Shaping an antibody interface against a Rho-binding antiterminator

The target is the Rho-binding antiterminator of Alteromonas sp. 5E99-2, or possibly one domain of it. The site spans several strands and nearby loops, and mixes charged, polar and hydrophobic side chains.

Target sequence: MISCSDYDYIELVCLYKMTVELHFEGFSIIGVAHDTKRNSELLEGIQLIIEDDVQWYPLDTLLAMTAITKNTFFQHLEFSH

The starting binder, an antibody Fv: VH: EVQLVESGGGLVQPGGSLRLSCAASEFTYSNYLDSWVRQAPGKGLEWVSVITQGGSTDYADSVKGRFTISRDSSKNTLYLQMNSLRAEDTAVYYCARDDLQTDFIYWGQGTLVTVSS VL: DIQMTQPPSPLFASVGDRVTITCRASQSIFIFLAWYQQKPGKAPKLLIYKASTLESGVPSRFSGSGSETEFTLTISSLQPDDFATYYCQQAFTFVWTFGQGTKVEIK

Predicted starting complex, target first:
Amino acid sequence: MISCSDYDYIELVCLYKMTVELHFEGFSIIGVAHDTKRNSELLEGIQLIIEDDVQWYPLDTLLAMTAITKNTFFQHLEFSH
Amino acid sequence: EVQLVESGGGLVQPGGSLRLSCAASEFTYSNYLDSWVRQAPGKGLEWVSVITQGGSTDYADSVKGRFTISRDSSKNTLYLQMNSLRAEDTAVYYCARDDLQTDFIYWGQGTLVTVSS
Amino acid sequence: DIQMTQPPSPLFASVGDRVTITCRASQSIFIFLAWYQQKPGKAPKLLIYKASTLESGVPSRFSGSGSETEFTLTISSLQPDDFATYYCQQAFTFVWTFGQGTKVEIK
């Protein structure tokens, strides 16, 4: 489970509908941050919009996030778990 | 300083295919975005496609489904595979790099693609 | 997509003139606007990013201003090397879009 301070950035990108790149072990994905949601196993995740489809990605394995939408809050974050 | 050099342009018939290359002079340790940007003769600049350092890709609607951007990291080379070419794809194609601190700061010299019967 | 609008080409000017080129965005891009210079047969060259920050090596006669939807590139005293086409580009968010360009030609 990511820290509360790291979760604030996840909520930030969703609030502003930012395009982000999420980095996981072995892959990365680009999409528009949409919302946070628990899946059917009660795991917390982030929803991205990718080509008009909503995709869900787990936060507990998220390694880093890069801001593709320019902003004044961050450019790149590495998450601690 | 990064130098980018495009190659692979030429004359091709409508419906044909062509693969462009962009050789980069060095690896960058920071995050960056590599794009293809095109310019039709006498016209302005149009973004075409992007690949991130992490390998994520995206495309302009006008080329989606027909063009594929890729990278060979062992050769520091960016590719654009262009299929189902149309006359409106005629342009000089530039590769450009955004270092995420500025905008498109590095550009190649361009390679001309002409789609004509 | 965010539409970027520049005045139509050409803009005629003489060496020594103060030249002003405008750029309008269809929605706010805050300060995330870039200006490029392009000469015939050459690649675009980044002049200004974040609306007003001069790229390294760009002459100080170039300046940028504006925010939100209205932006201006100014050349304080036009030099012979400055006859070129100038493009604005929104660098705020994907999908990247450019203005149609403003060509500065000798009067």

Binder residues are labelled heavy or light, and all others belong to the target. Numbering runs sequentially along each chain, without an antibody numbering scheme. Structures and binding changes alike are computed rather than measured, and each outcome reflects how a prediction model rates that mutant's interface.

The first mutant combines heavy Gly54Leu and heavy Asp58Gln. The glycine only grazes Glu21 and Ser28, and the aspartate lies near Glu51, another negative charge. The pair is predicted to improve binding and is carried forward. The leucine rests against Glu21, His23 and Ser28, the glutamine meets Ile30, and heavy Ser56 gains a hydrogen bond to Ser28. Added packing and relief of charge repulsion are both plausible causes, but their effects cannot be separated.

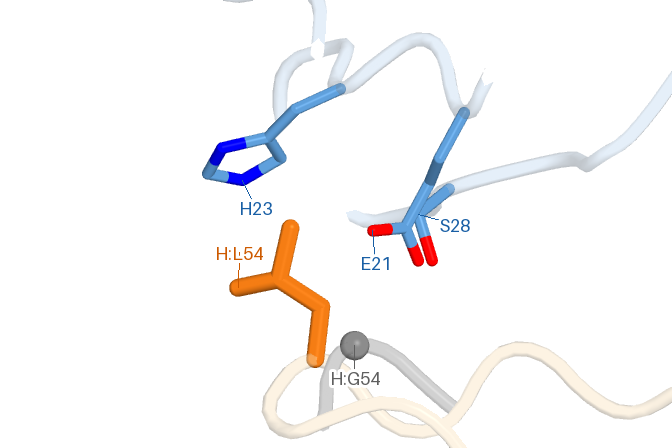
Heavy Gly54Leu beside Glu21, His23 and Ser28, with the old residue in gray, the new one in orange and target residues in blue. These views use one predicted model apiece and draw its polar contacts as dashes; a bond that most other predictions lack is treated as absent in the text.

Heavy Thr52His replaces a threonine that lies against Glu21 and hydrogen-bonds to it. The mutation is expected to reduce affinity sharply, so the threonine stays. The model cannot place this mutant with confidence. A rigid ring may be unable to reproduce the short hydroxyl's bond in the space available.

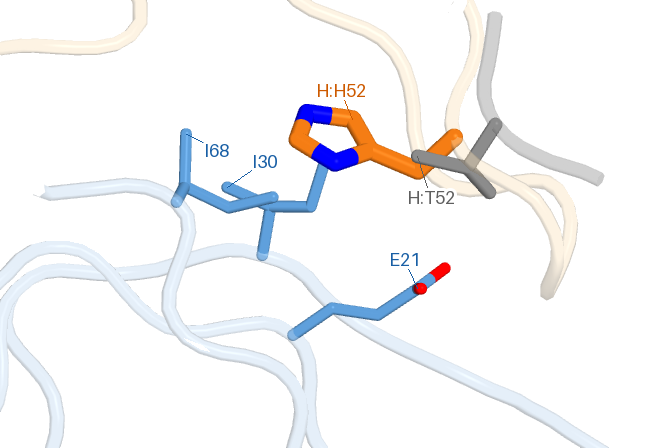
Heavy Thr52His, laid onto the earlier design's pose, with Glu21, Ile30 and Ile68.

Heavy Asp98Ala alters a CDR-H3 residue that forms a salt bridge with Lys70. It is predicted to be highly damaging and is dropped. No reliable complex emerges, but alanine cannot pair with a lysine's charge, which suggests that the bridge is an anchor.

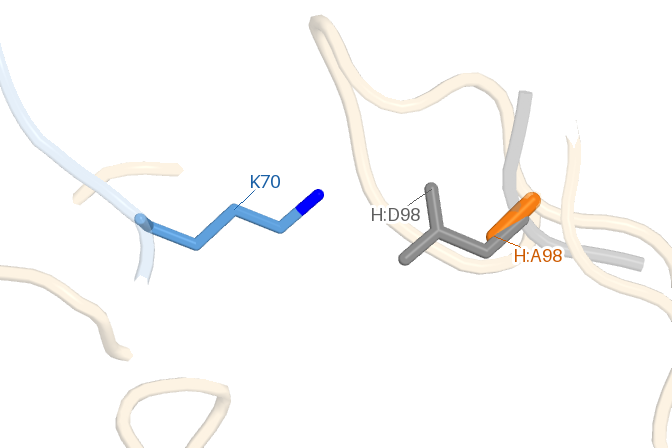
Heavy Asp98Ala next to Lys70.

Heavy Leu54Tyr exchanges the leucine lying against Glu21, His23 and Ser28 for an aromatic residue. This is predicted to boost binding, giving a new best design so far. The tyrosine contacts Glu21, His23, Ala64 and His76, and its backbone hydrogen-bonds to Ser28. Elsewhere, heavy Asn31 meets His76 and heavy Leu33 meets Ile68, while heavy Leu100 loses its packing against Gln75. The broad ring probably covers this histidine-flanked patch more fully.

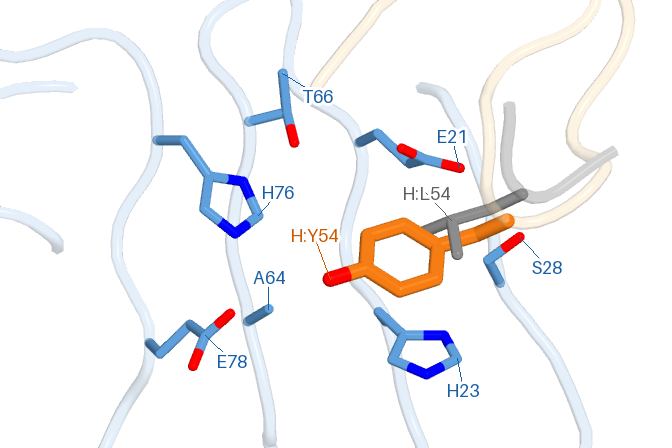
Heavy Leu54Tyr among Glu21, His23, Ser28, Ala64 and His76.

Heavy Thr52Lys puts a positive charge in place of the threonine bonded to Glu21. It is predicted to impair binding severely and is not kept. The binding arrangement is uncertain. Since histidine fares similarly, the position probably needs a compact side chain, and an opposite charge alone is not enough.

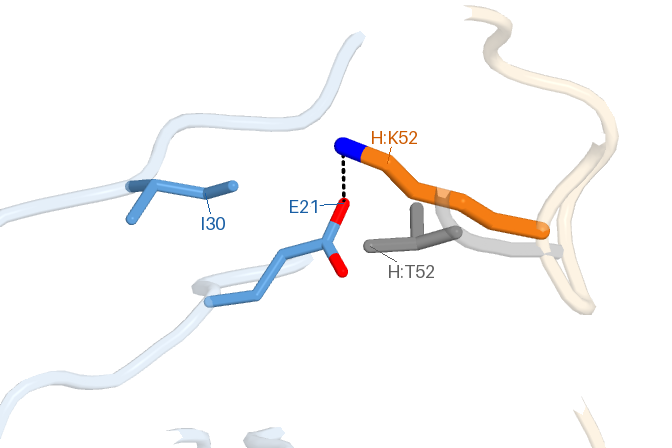
Heavy Thr52Lys near Glu21 and Ile30.

The next mutant pairs heavy Tyr54Val with light Phe32Gln. The tyrosine covers the patch around His23 and His76, while the phenylalanine leans on Lys70 and Asn71. A large drop in affinity is expected, and both rings are retained. The model finds no convincing complex. Losing two aromatic surfaces may be the cause, though neither mutation can be blamed alone.

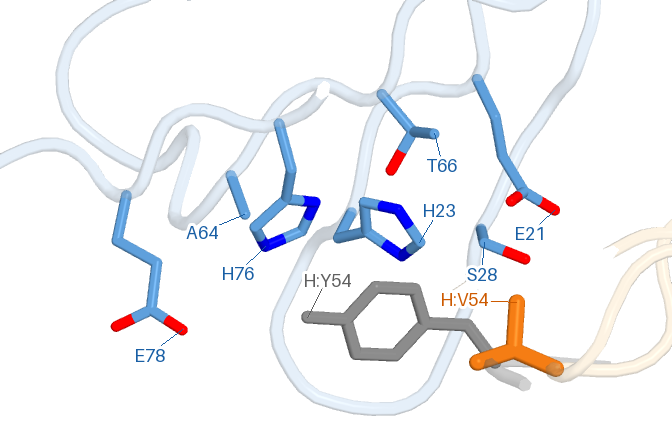
Heavy Tyr54Val with Glu21, His23, Ala64 and His76.

Light Phe32Asn changes only the ring beside Lys70 and Asn71. It is predicted to diminish binding and is set aside. The asparagine touches Lys70 and hydrogen-bonds to its backbone, but does not reach Asn71. Other light chain contacts appear, while heavy Tyr54 and heavy Ser56 lose their bonds to Ser28. The new polar contacts apparently do not make up for the ring's fit.

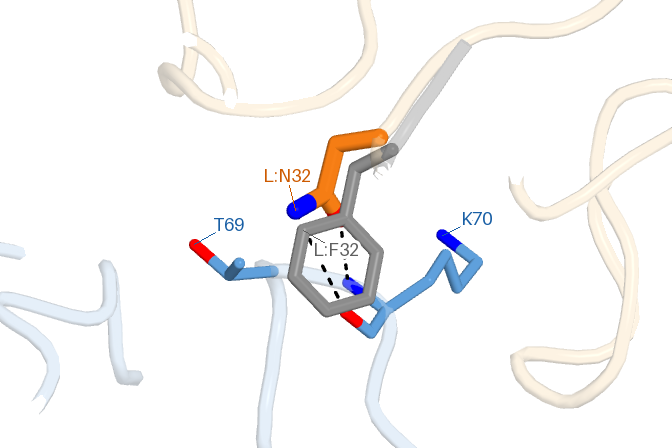
Light Phe32Asn with Thr69 and Lys70, the old binder laid onto the new pose.

Light Phe32Tyr adds a hydroxyl to that same ring against Lys70 and Asn71. The mutation is expected to reduce affinity greatly, so phenylalanine remains. Tyrosine keeps both contacts and light Phe94 gains Thr19 and Ile68, but heavy Leu33 leaves Ile68 and the two bonds to Ser28 disappear. The local contacts do not explain so large an effect; perhaps the hydroxyl shifts how the antibody sits.

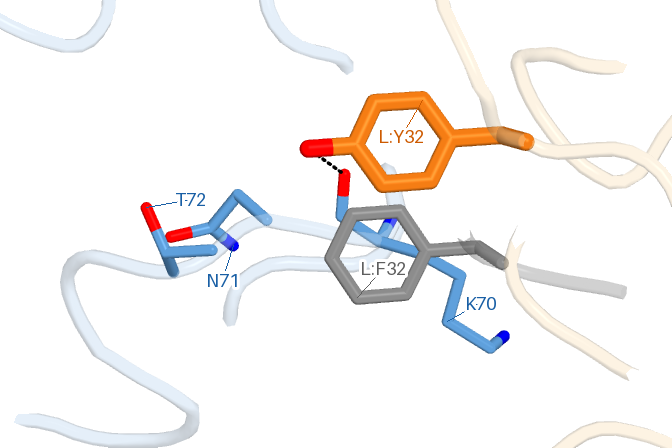
Light Phe32Tyr beside Lys70, Asn71 and Thr72.

Heavy Tyr54Phe takes the hydroxyl off the ring contacting Glu21, His23, Ala64 and His76. This is predicted to impair binding, and tyrosine is kept. Phenylalanine loses the Ala64 contact and the backbone bond to Ser28, so the hydroxyl may extend the ring's reach and help seat it.

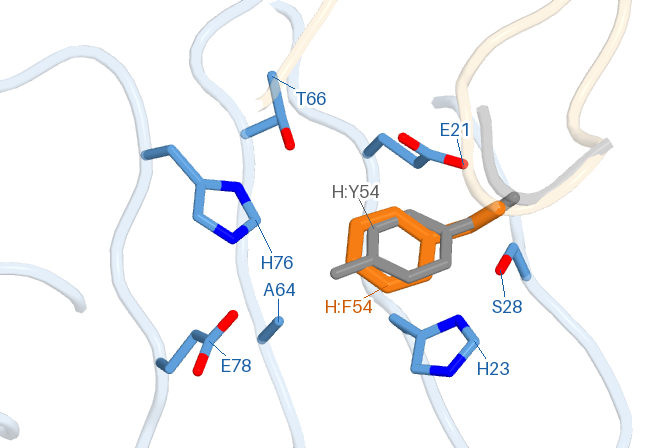
Heavy Tyr54Phe among Glu21, His23, Ser28, Ala64 and His76.

Light Phe92Trp enlarges a CDR-L3 residue that rests on Thr69 and shares a backbone-to-backbone hydrogen bond with Lys70. The change is predicted to be advantageous and joins the best design so far. Tryptophan itself only brushes Thr69 and Lys70. Light Ala91 now makes the backbone bond to Lys70, light Phe32 reaches Thr72, and heavy Leu100 trades its backbone bond to Gln75 for packing. Both Ser28 bonds vanish, so they seem dispensable. The benefit probably comes indirectly, from neighbouring residues settling differently.

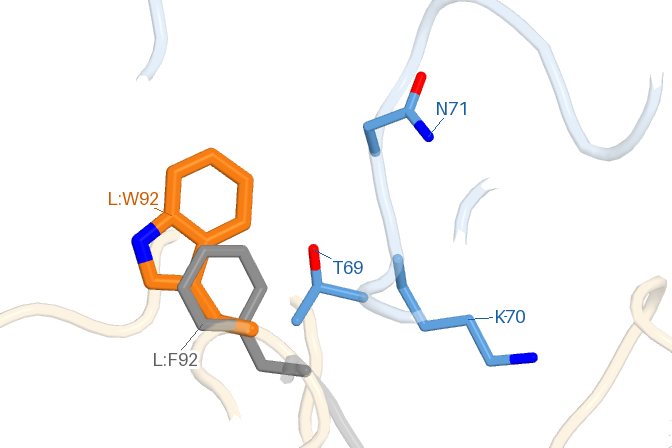
Light Phe92Trp next to Thr69, Lys70 and Asn71.

Heavy Leu100Tyr replaces the leucine nestled against Thr66 and Gln75. It is predicted to diminish binding markedly and is discarded. With no dependable structure, one can only suspect that the longer, rigid side chain crowds this spot.

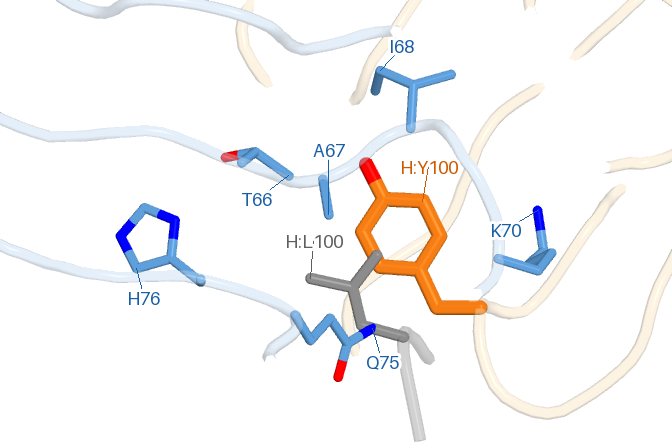
Heavy Leu100Tyr with Thr66, Ile68, Lys70 and Gln75.

Heavy Tyr54Phe now comes with heavy Gly55Asp. The tyrosine still spans Glu21, His23, Ala64 and His76, and the glycine has no consistent target contact. The pair is predicted to be very damaging, and neither is adopted. The mutant's placement is unclear. Phenylalanine was already unfavourable alone, and aspartate may add loop strain or repel Glu21.

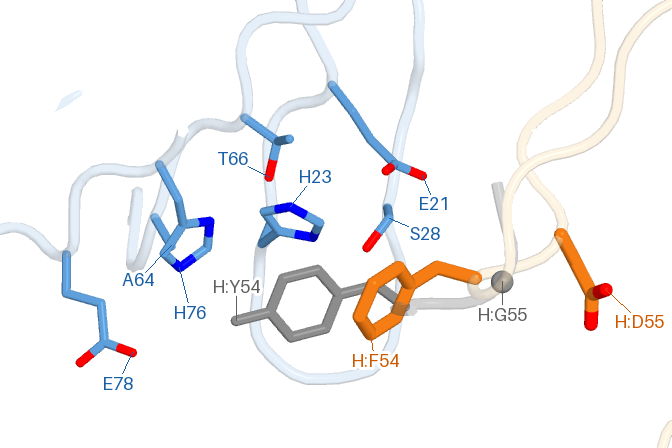
Heavy Tyr54Phe and heavy Gly55Asp near Glu21, His23, Ser28 and His76.

Another mutant joins heavy Leu33Arg to light Ala91Leu. The original leucine contacts Ile68, while the alanine touches Lys70 and bonds to its backbone. Affinity is expected to fall steeply, so the best design so far stands. No trustworthy complex is obtained. A charge against hydrophobic Ile68, extra bulk beside Lys70, or both could be responsible.

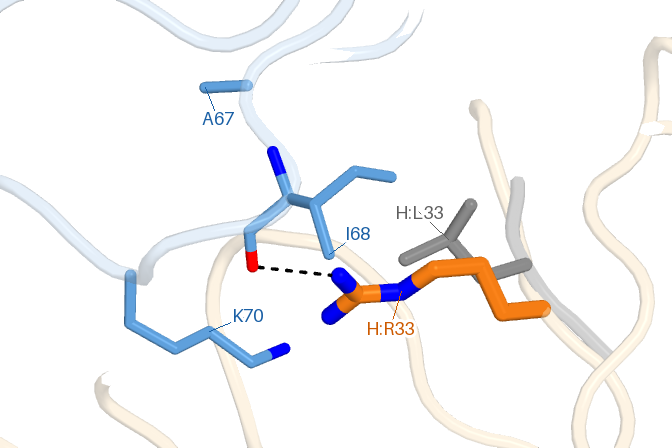
Heavy Leu33Arg beside Ala67, Ile68 and Lys70.

Heavy Gln58Phe and light Ala91Gln change the glutamine on Ile30 and the alanine against Lys70. Together they are predicted to impair binding greatly and are left behind. The model settles on no clear arrangement. Both mutants that enlarge light Ala91 fare poorly, hinting at tight space, but each carries a second mutation.

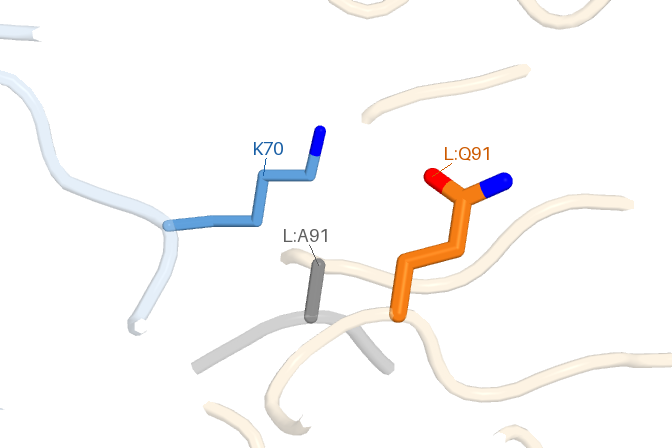
Light Ala91Gln next to Lys70.

Heavy Ser56Ala removes the hydroxyl from a serine that hydrogen-bonds to Glu21 and touches both it and Ile30. The mutation is expected to enhance affinity and is kept. Alanine fits against Glu21, Ser28, Ile29 and Ile30. Heavy Thr52 also gains Ile30, and heavy Lys64, in the framework, forms a salt bridge with Glu51. Closer nonpolar packing along the strand plausibly outweighs the lost hydrogen bond.

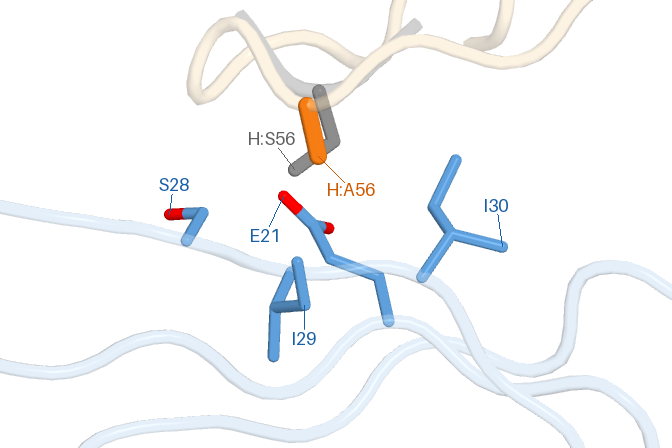
Heavy Ser56Ala with Glu21, Ser28, Ile29 and Ile30.

The best design overall carries heavy Gly54Tyr, Ser56Ala and Asp58Gln, together with light Phe92Trp. It is predicted to bind far better than the starting antibody, and its interface is modelled with confidence.

Final sequence: VH: EVQLVESGGGLVQPGGSLRLSCAASEFTYSNYLDSWVRQAPGKGLEWVSVITQYGATQYADSVKGRFTISRDSSKNTLYLQMNSLRAEDTAVYYCARDDLQTDFIYWGQGTLVTVSS VL: DIQMTQPPSPLFASVGDRVTITCRASQSIFIFLAWYQQKPGKAPKLLIYKASTLESGVPSRFSGSGSETEFTLTISSLQPDDFATYYCQQAWTFVWTFGQGTKVEIK

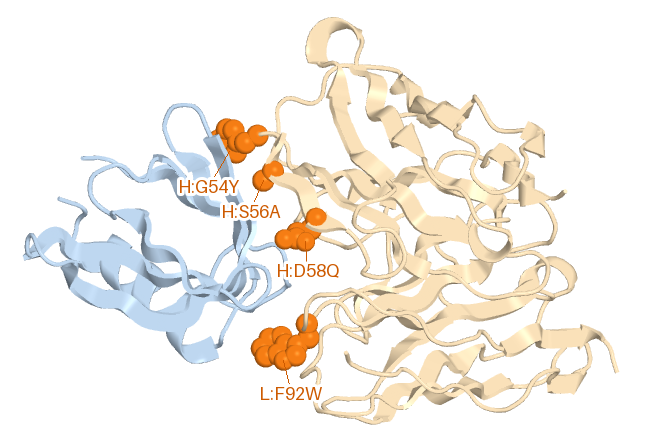
The whole final complex, with the target in pale blue, the binder in pale orange and side chains that differ from the start as orange spheres.

On the target's strands, the predictions favor one broad aromatic residue among compact neighbours. Tyrosine at heavy 54 covers His23, Ala64 and His76 and is preferred to leucine or phenylalanine. Heavy Thr52 supplies a small hydrogen-bonding partner for Glu21, and heavy Ala56 a small nonpolar surface along Ser28 to Ile30. Neutral heavy Gln58 avoids a like charge near Glu51, though its contribution is never isolated. Hydrophobic heavy Leu33, light Phe94 and light Trp96 surround Ile68.

At the target's loop, the predictions favor enclosing Lys70 with the negative charge of heavy Asp98, the plain ring of light Phe32 and backbone bonds from light Ala91 and heavy Thr102. Tryptophan is preferred at light 92, and leucine suits heavy 100 against Thr66 and Gln75. They argue against bulky residues at heavy 52, removing the charge at heavy 98, tyrosine at heavy 100 and polar groups at light 32. Less certainly, because the evidence comes from paired mutations, they also disfavor charges at heavy 33 or 55, an aromatic ring at heavy 58 and larger side chains at light 91.